Shaping a nanobody against the quinol monooxygenase YgiN

The starting design was a nanobody of 118 residues, and it had no well-defined way of sitting on its target, the quinol monooxygenase YgiN from Breoghania corrubedonensis. The structures and outcomes described here are a structural model's predictions, plausible but never verified by measurement.

Target sequence: MQTEGVVKELFSIVEVDLKPQYREVYLEAARAMIDAHRADPGLIAQAIHVSPTDPGHCIITIAWRDAHALKAHCDSQSLKTFLKETAPFVARPSIMRTYSIEKEQTLL

Starting binder sequence: EVQLVESGGGLVQPGGSLRLSCAASDYLSNIRFTGWYRQAPGKGREFVAAILRSGKTAYADSVKGRFTISRDNSKNTVYLQMNSLRAEDTAVYYCAALGRSGPVSRYWGQGTQVTVSS

Backbone model:
């Protein structure tokens, strides 16, 4: 099998601070967004995680095959619509931090 | 595609009540949630209330205790009962729905005017 040059996989963490009364509405909107993008090229995995101790905090994790996949997501009309329509549900704008994966180890 | 038709807006005195209706062209079980937003002149669109497919509800703090959202699945209709109305409730009220899967698009009605004045 021929391997192309190293493709730099990316990992994003989106930190979301919710207004507590809107938690369930936000989660439904986020699930709809995830479902709509399930087959997007270059999206390896996406999940939403809730805090067991802080009902106003959640994170979304996203694994990208490469920077083109990340850029396509960030430029999408779907994301623009999601951010505009969920803005009332968050206490402050959500923050996405993206990391390049240099090394992955399984440690037990 | 979901079409939403609002009705029930009008002019009412402070302390009065109105009930808004939002009739959906598609079965409500295909909709993740239905909600109400409002926009007063010169202001941005503001969330008011939502009812999820599960039946759970959410309200903006400014309307909690005065407004009640409900759903009648047999009529494919969501209602907003607005009690103890105040001048600051004056706005165009929009019904909105979020679909179950792709497309992700939110569906909006054309709006109904609610005016609270003496």
């Amino acid at each position: 099998m021929q391997t192309e040059g190293v493709v730099k996989e990316l990992f994003s963490i989106v930190e979301v601070d919710l207004k507590p009364q809107y938690r369930e509405v936000y989660l439904e909107a986020a699930r709809a967004m995830i479902d709509a993008h399930r087959a997007d090229p270059g999206l390896i995995a996406q999940a939403i995680h809730v805090s067991p101790t802080d009902p106003g905090h959640c994170i979304i994790t996203i694994a990208w095959r490469d920077a083109h996949a990340l850029k396509a997501h960030c430029d999408s009309q779907s994301l623009k619509t999601f951010l505009k329509e969920t803005a009332p549900f968050v206490a402050r704008p959500s923050i996405m931090r993206t990391y390049s994966i240099e090394k992955e180890q399984t440690l037990l | 595609e979901v079409q939403l038709v609002e009705s029930g807006g009008g002019l009412v005195q402070p302390g009065g009540s109105l009930r808004l209706s939002c009739a959906a062209s598609d079965y409500l079980s295909n909709i993740r949630f239905t909600g109400w937003y409002r926009q007063a002149p010169g202001k941005g669109r503001e969330f008011v209330a939502a009812i999820l497919r599960s039946g759970k509800t959410a309200y903006a703090d400014s309307v909690k205790g005065r407004f009640t959202i409900s759903r009648d699945n047999s009529k494919n209709t969501v209602y907003l009962q607005m009690n103890s109305l105040r001048a600051e409730d004056t706005a165009v009220y929009y019904c909105a729905a979020l679909g179950r899967s792709g497309p992700v698009s939110r569906y909006w009605g054309q709006g109904t005017q609610v005016t609270v004045s003496s």

Numbering runs sequentially along each chain and follows no antibody scheme. Each variant was made from, and compared with, the best design so far, called the baseline.

Val104 to Arg, in the binder's CDR3 loop, was expected to lower affinity for the target. A small hydrophobic side chain became long and positively charged. Neither version had a reliable placement, so no contact could explain the loss, and the starting design remained the baseline.

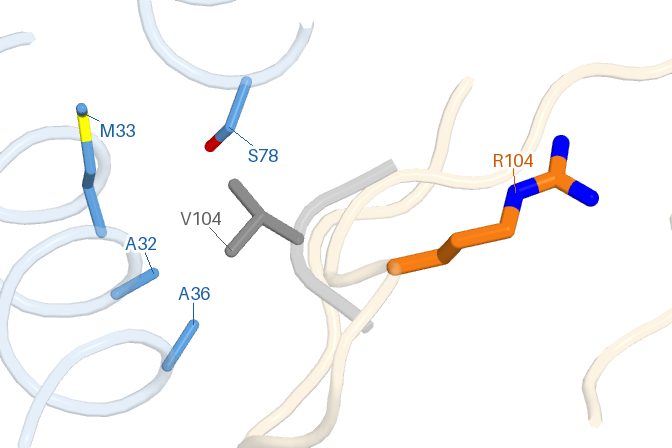
Binder Val104 to Arg near target Ala32, Met33, Ala36 and Ser78, with the old side chain gray, the new one orange and target residues blue. Dashes in these pictures mark polar contacts in a single prediction; the text goes by what most predictions agree on, which may be fewer bonds.

Per the model, Leu52 to Ser, in CDR2, probably impaired recognition of the target. Serine offers a small hydroxyl group in place of leucine's nonpolar surface, but the binder's position was again too uncertain to say what that surface had touched. Leucine stayed.

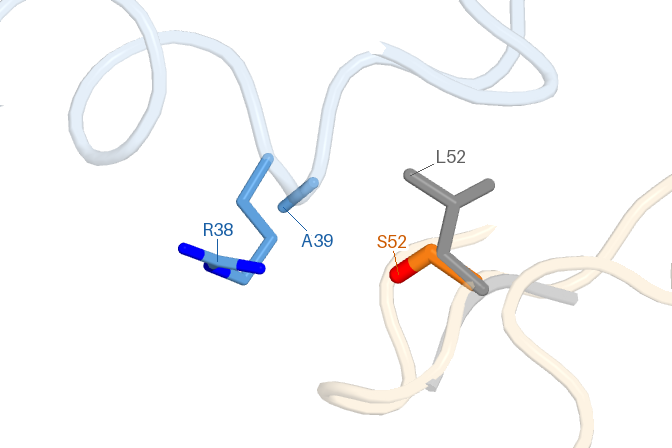
Leu52 to Ser near target Arg38 and Ala39, with the old binder laid onto the new pose.

The variant Gly99 to Leu, in CDR3, showed a predicted gain in affinity. The binder now settled against helices of the target, although Leu99 itself made no consistent contact with them. Leucine permits fewer backbone shapes than glycine, so it may have helped indirectly by steadying the loop. This variant became the baseline.

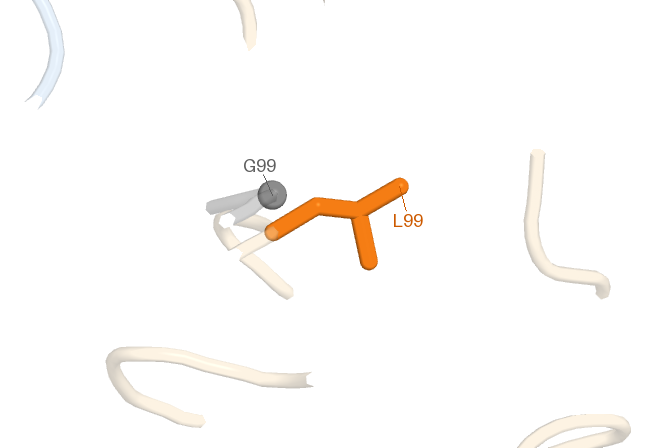
Gly99 to Leu, with no target residue close enough to be drawn.

Introducing Lys56 to Leu into CDR2 decreased the binder's predicted affinity. The lysine had lain against target Glu24 and formed a salt bridge with it. Leucine kept the packing but had no charge to offer, and binder Phe33 also lost its contact with target Glu28. These losses may have contributed, and the change was dropped.

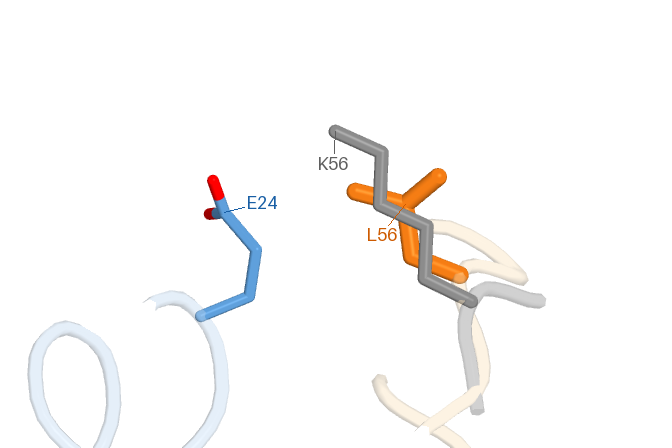
Lys56 to Leu beside target Glu24.

With Leu52 changed to Lys, recognition was predicted to deteriorate sharply. In the baseline, this CDR2 leucine rested on target Glu24, Val25 and Glu28, whereas the variant had no dependable placement. A positive charge might seem a natural partner for two glutamates, but their stems are nonpolar, and together with the valine they probably made a better seat for leucine, which was kept.

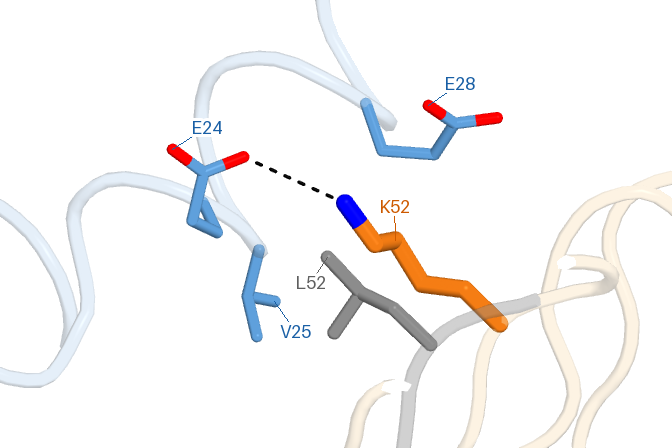
Leu52 to Lys beside target Glu24, Val25 and Glu28.

Ala58 to Tyr, also in CDR2, was expected to lower affinity greatly. The alanine had only grazed Gln21 and Tyr22, in a loop of the target, and with tyrosine the complex became ill defined. A light contact does not guarantee spare room, and the ring was perhaps too large for the gap. Alanine was retained.

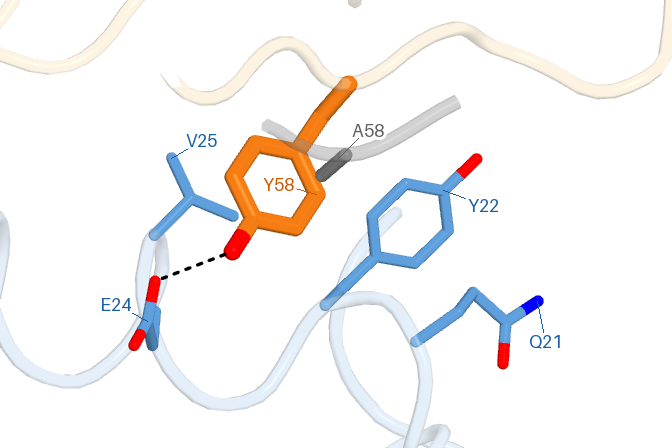
Ala58 to Tyr near target Gln21, Tyr22, Glu24 and Val25.

According to the model, Val104 to Phe together with Ser105 to Tyr, both in CDR3, probably impaired recognition. The valine had packed against target Met33 and Ser78, while phenylalanine reached Ala32, Met33, Thr81 and Phe82. Ser105 had brushed target Thr81 and Glu85, but the tyrosine found no regular partner. Binder Arg32 also gained packing against target Glu28. The wider contacts thus did not explain the result, and neither change could be blamed alone. Both were discarded.

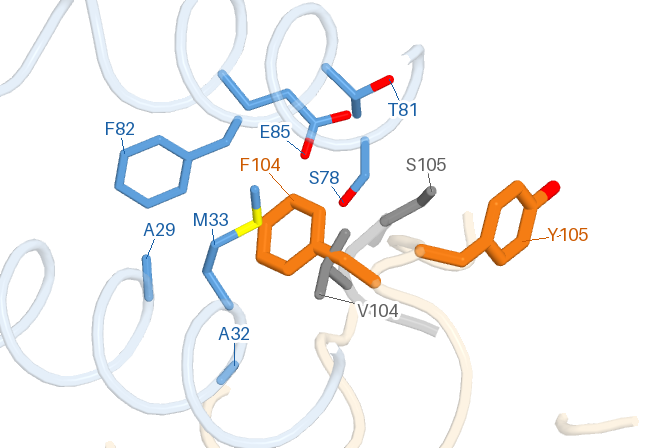
Val104 to Phe and Ser105 to Tyr near target Ala32, Met33, Thr81, Phe82 and Glu85.

The variant Leu52 to Arg showed a large predicted loss in affinity. As with lysine, the packing on target Glu24, Val25 and Glu28 gave way to an uncertain placement. This strengthened the inference that the spot suited a compact nonpolar side chain despite the acids around it. The baseline stood.

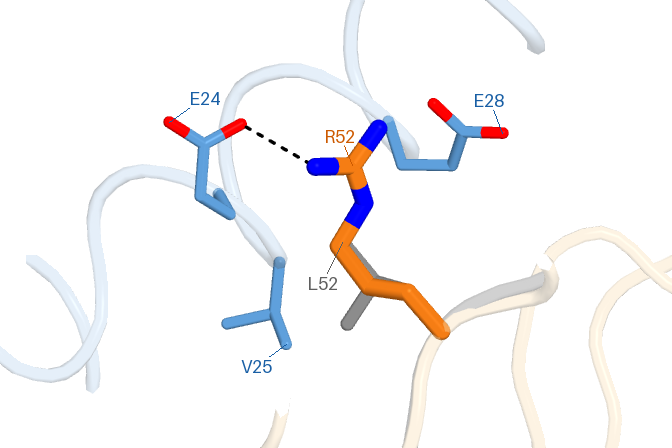
Leu52 to Arg beside target Glu24, Val25 and Glu28.

Introducing Leu52 to Tyr and Tyr59 to Asn together into CDR2 greatly decreased predicted affinity. The pair replaced the leucine on target Glu24, Val25 and Glu28 with a bulky ring and shortened a residue that skimmed Gln21 and Tyr22. The model could no longer place the binder with confidence. A poor fit at position 52 would agree with the earlier variants, but the two effects could not be separated, and neither change was kept.

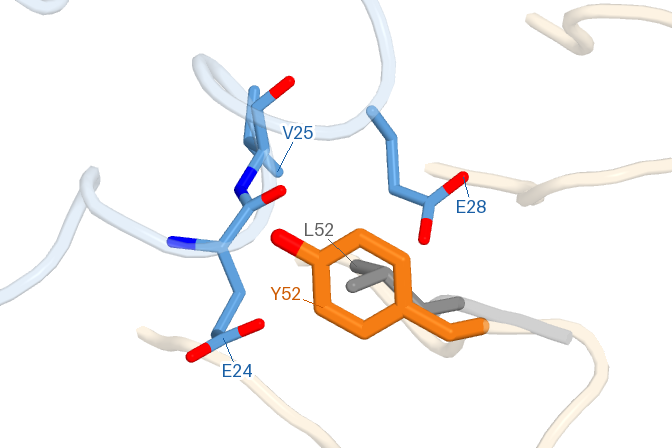
Leu52 to Tyr beside target Glu24, Val25 and Glu28.

If Val104 became Ser, recognition was predicted to deteriorate severely. The valine's contacts with target Met33 and Ser78 were replaced by no settled arrangement at all. Serine is smaller and polar, so it probably covered the methionine's nonpolar side chain poorly. Valine stayed.

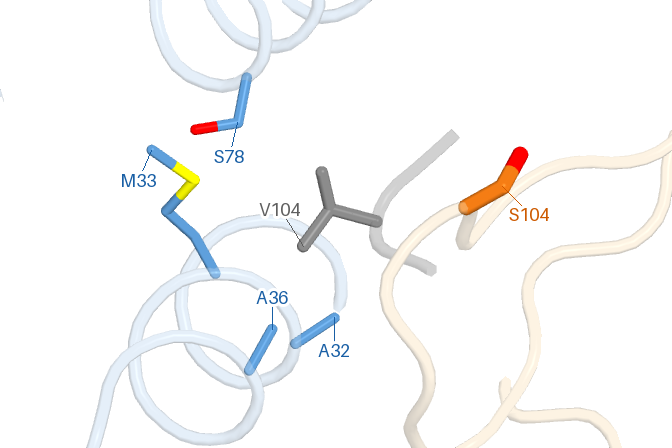
Val104 to Ser near target Ala32, Met33, Ala36 and Ser78, with the variant laid onto the earlier design's pose.

Phe33 to Tyr, in CDR1, was expected to raise affinity for the target. The phenylalanine had packed against target Val25 and Glu28, and the tyrosine kept only Val25, so the contacts did not account for the gain. Tyrosine preserves the ring and adds a hydroxyl, which may suit a partly exposed position, though no hydrogen bond to the target appeared. The variant became the baseline, carrying Leu99 and Tyr33.

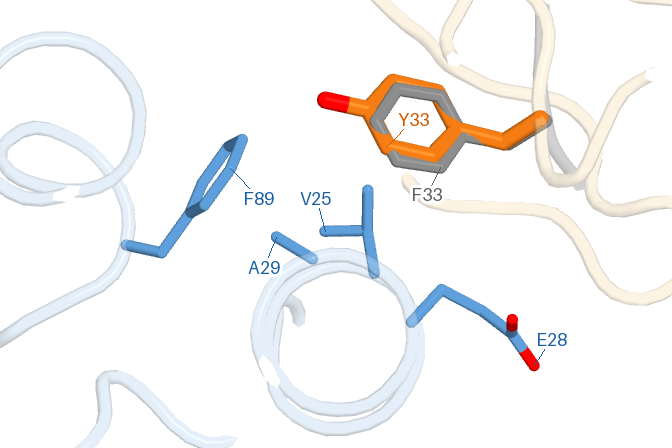
Phe33 to Tyr near target Val25, Glu28, Ala29 and Phe89.

Per the model, Val104 to Arg, now made in this baseline, probably impaired recognition severely. This time there was a defined contact to lose, that of valine with target Met33 and Ser78, and the variant had no reliable position. A long, charged side chain was presumably hard to accommodate against the methionine. The change was set aside again.

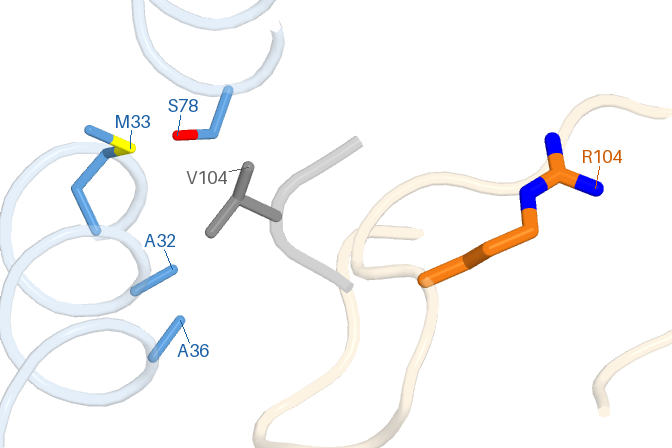
Val104 to Arg near target Ala32, Met33, Ala36 and Ser78, with the variant laid onto the earlier design's pose.

The variant Arg32 to Phe, in CDR1, showed a large predicted loss in affinity. The arginine had formed salt bridges with target Glu28 and Asp35 while lying against target Arg31 and Ala32. Such acids, about two helical turns apart, share a face that one long basic side chain can span. Phenylalanine could pair with neither, which likely explained why the binder lost its defined position. Arginine was retained.

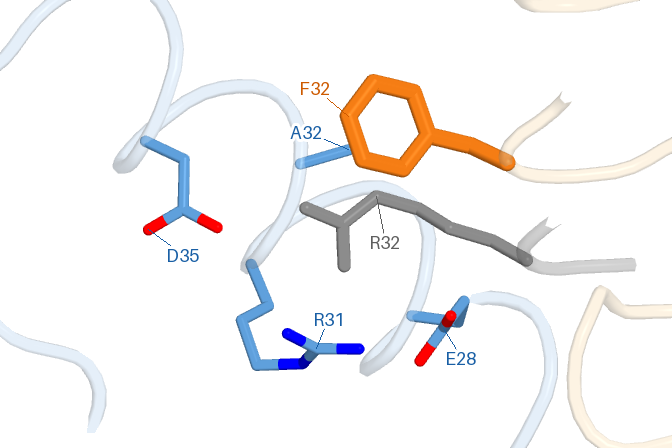
Binder Arg32 to Phe beside target Glu28, Arg31, Ala32 and Asp35.

Introducing Leu98 to Phe and Val104 to Leu together into CDR3 sharply decreased predicted affinity. Leu98 had sat on target Ala29 and Ala32, and Val104 on Met33 and Ser78, but the variant could not be placed reliably. Both replacements were hydrophobic and larger, suggesting crowding against the helix, although either could have been responsible. Both were dropped.

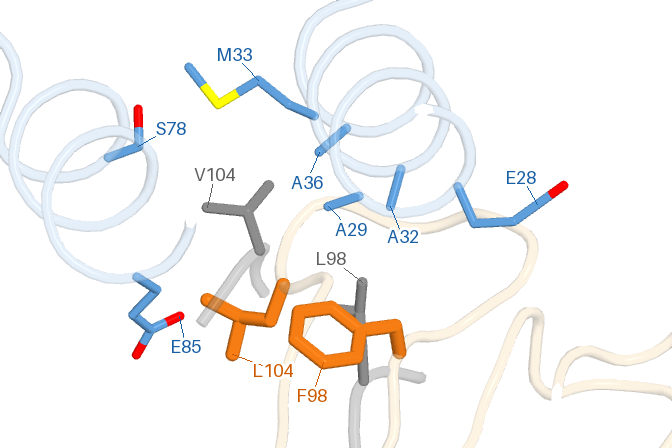
Leu98 to Phe and Val104 to Leu near target Ala29, Ala32, Met33, Ala36 and Ser78.

With Tyr59 changed to Gln, in CDR2, recognition was predicted to continue essentially unaltered. Both side chains made only glancing contact with target Gln21 and Tyr22, so the ring apparently contributed little. This hinted that position 52 had mattered more in the earlier pair, although glutamine is not asparagine. The baseline kept its tyrosine.

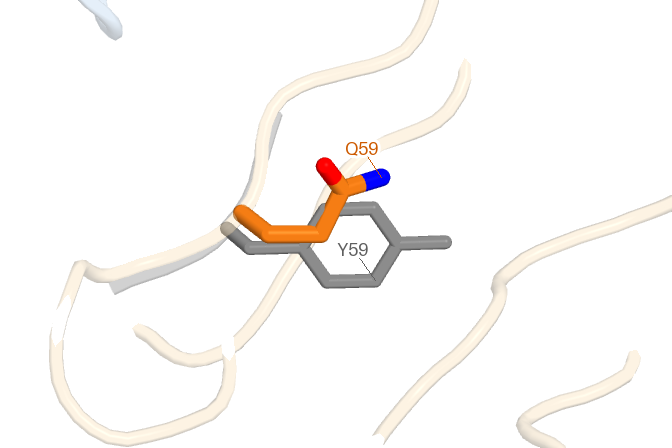
Tyr59 to Gln, with no target residue close enough to be drawn.

Lys56 to Arg was expected to lower affinity for the target. Arginine preserved both the packing and the salt bridge with target Glu24, so the contacts left the loss unexplained. Since leucine had also fared worse, lysine's particular combination of charge and slender shape may have mattered. It remained in place.

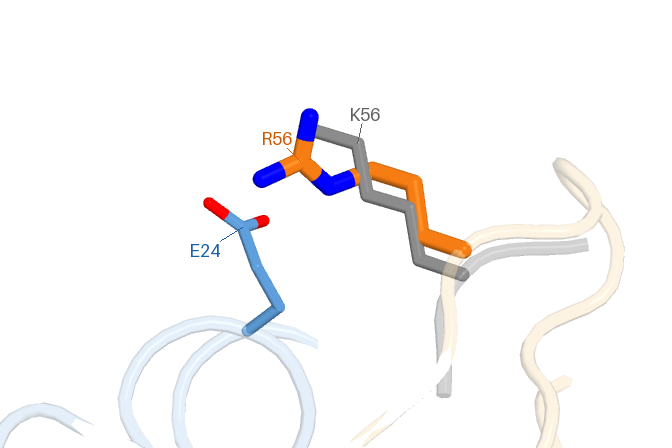
Lys56 to Arg beside target Glu24.

In the model, Ser105 to Gly, in CDR3, probably enhanced recognition. The position touched target Thr81 and Glu85 only lightly before and after, so no new contact explained the gain. Glycine may have relieved slight crowding or allowed a more comfortable backbone turn. This variant became the baseline, adding Gly105 to Leu99 and Tyr33.

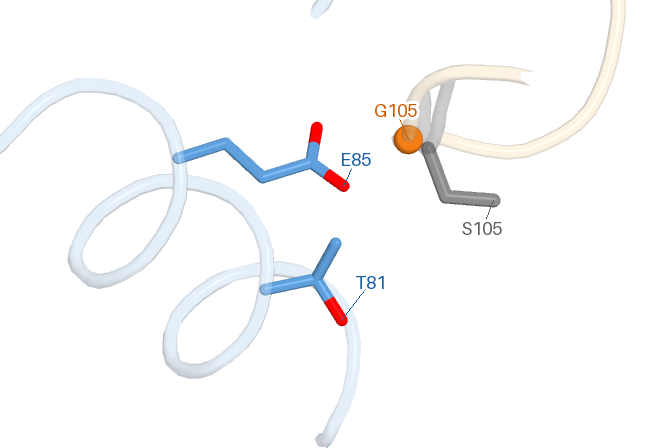
Ser105 to Gly near target Thr81 and Glu85.

The variant combining Ser101 to Arg and Arg106 to Ser, both in CDR3, showed a predicted gain in affinity. Position 101 had no lasting contact with the target in either form. Arg106 had engaged target Glu85 through packing, a salt bridge and a backbone hydrogen bond. Serine kept the backbone bond and exchanged the others for a further hydrogen bond. Elsewhere, binder Tyr33 gained packing on target Glu28, and framework Phe47 on target Pro88. The binder may have seated more closely, but neither change could be credited alone. Both were carried forward.

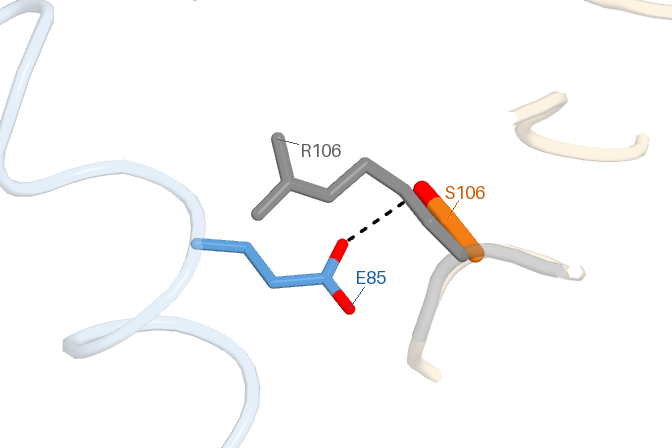
Arg106 to Ser beside target Glu85.

That last variant was the best overall. It carried Phe33 to Tyr, Gly99 to Leu, Ser101 to Arg, Ser105 to Gly and Arg106 to Ser, and was predicted to bind far better than the starting design, with moderate confidence in its interface.

Final binder sequence: EVQLVESGGGLVQPGGSLRLSCAASDYLSNIRYTGWYRQAPGKGREFVAAILRSGKTAYADSVKGRFTISRDNSKNTVYLQMNSLRAEDTAVYYCAALLRRGPVGSYWGQGTQVTVSS

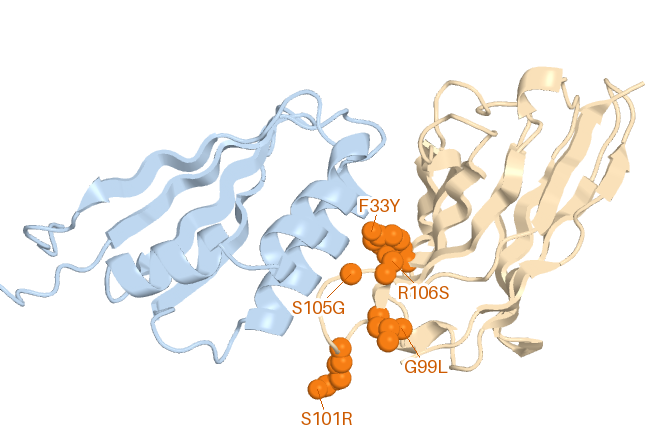
The whole final complex, with the target pale blue, the binder pale orange and the side chains that differ from the start shown as orange spheres.

The predictions favored a binder that covered two helical stretches of the target with well-fitted nonpolar side chains and a few specific polar contacts. On the first stretch, binder Arg32 supplied a long positive side chain for target Glu28 and Asp35. Binder Tyr33 laid a ring on target Val25, Glu28 and Ala29, while the aliphatic Leu52 covered Glu24, Val25 and Glu28, and Leu98 covered Ala29 and Ala32. The compact binder Val104 reached across to the second stretch, touching target Met33, Ser78, Thr81 and Phe82. There, binder Ser106 hydrogen-bonded to target Glu85, and the aromatic Phe47 met target Pro88, Phe89 and the loop residue Tyr22, which the small binder Ala58 also touched.

Away from these main contacts, the predictions favored leucine at binder position 99, glycine at 105 and lysine at 56, although that lysine was not among the final contacts. They argued against removing the charge at 32, putting polar or charged residues at 52 or 104, and placing a large ring at 58. Added bulk at 52, 98, 104 or 105 also fared poorly, though the aromatic and larger aliphatic replacements there were tried only in pairs.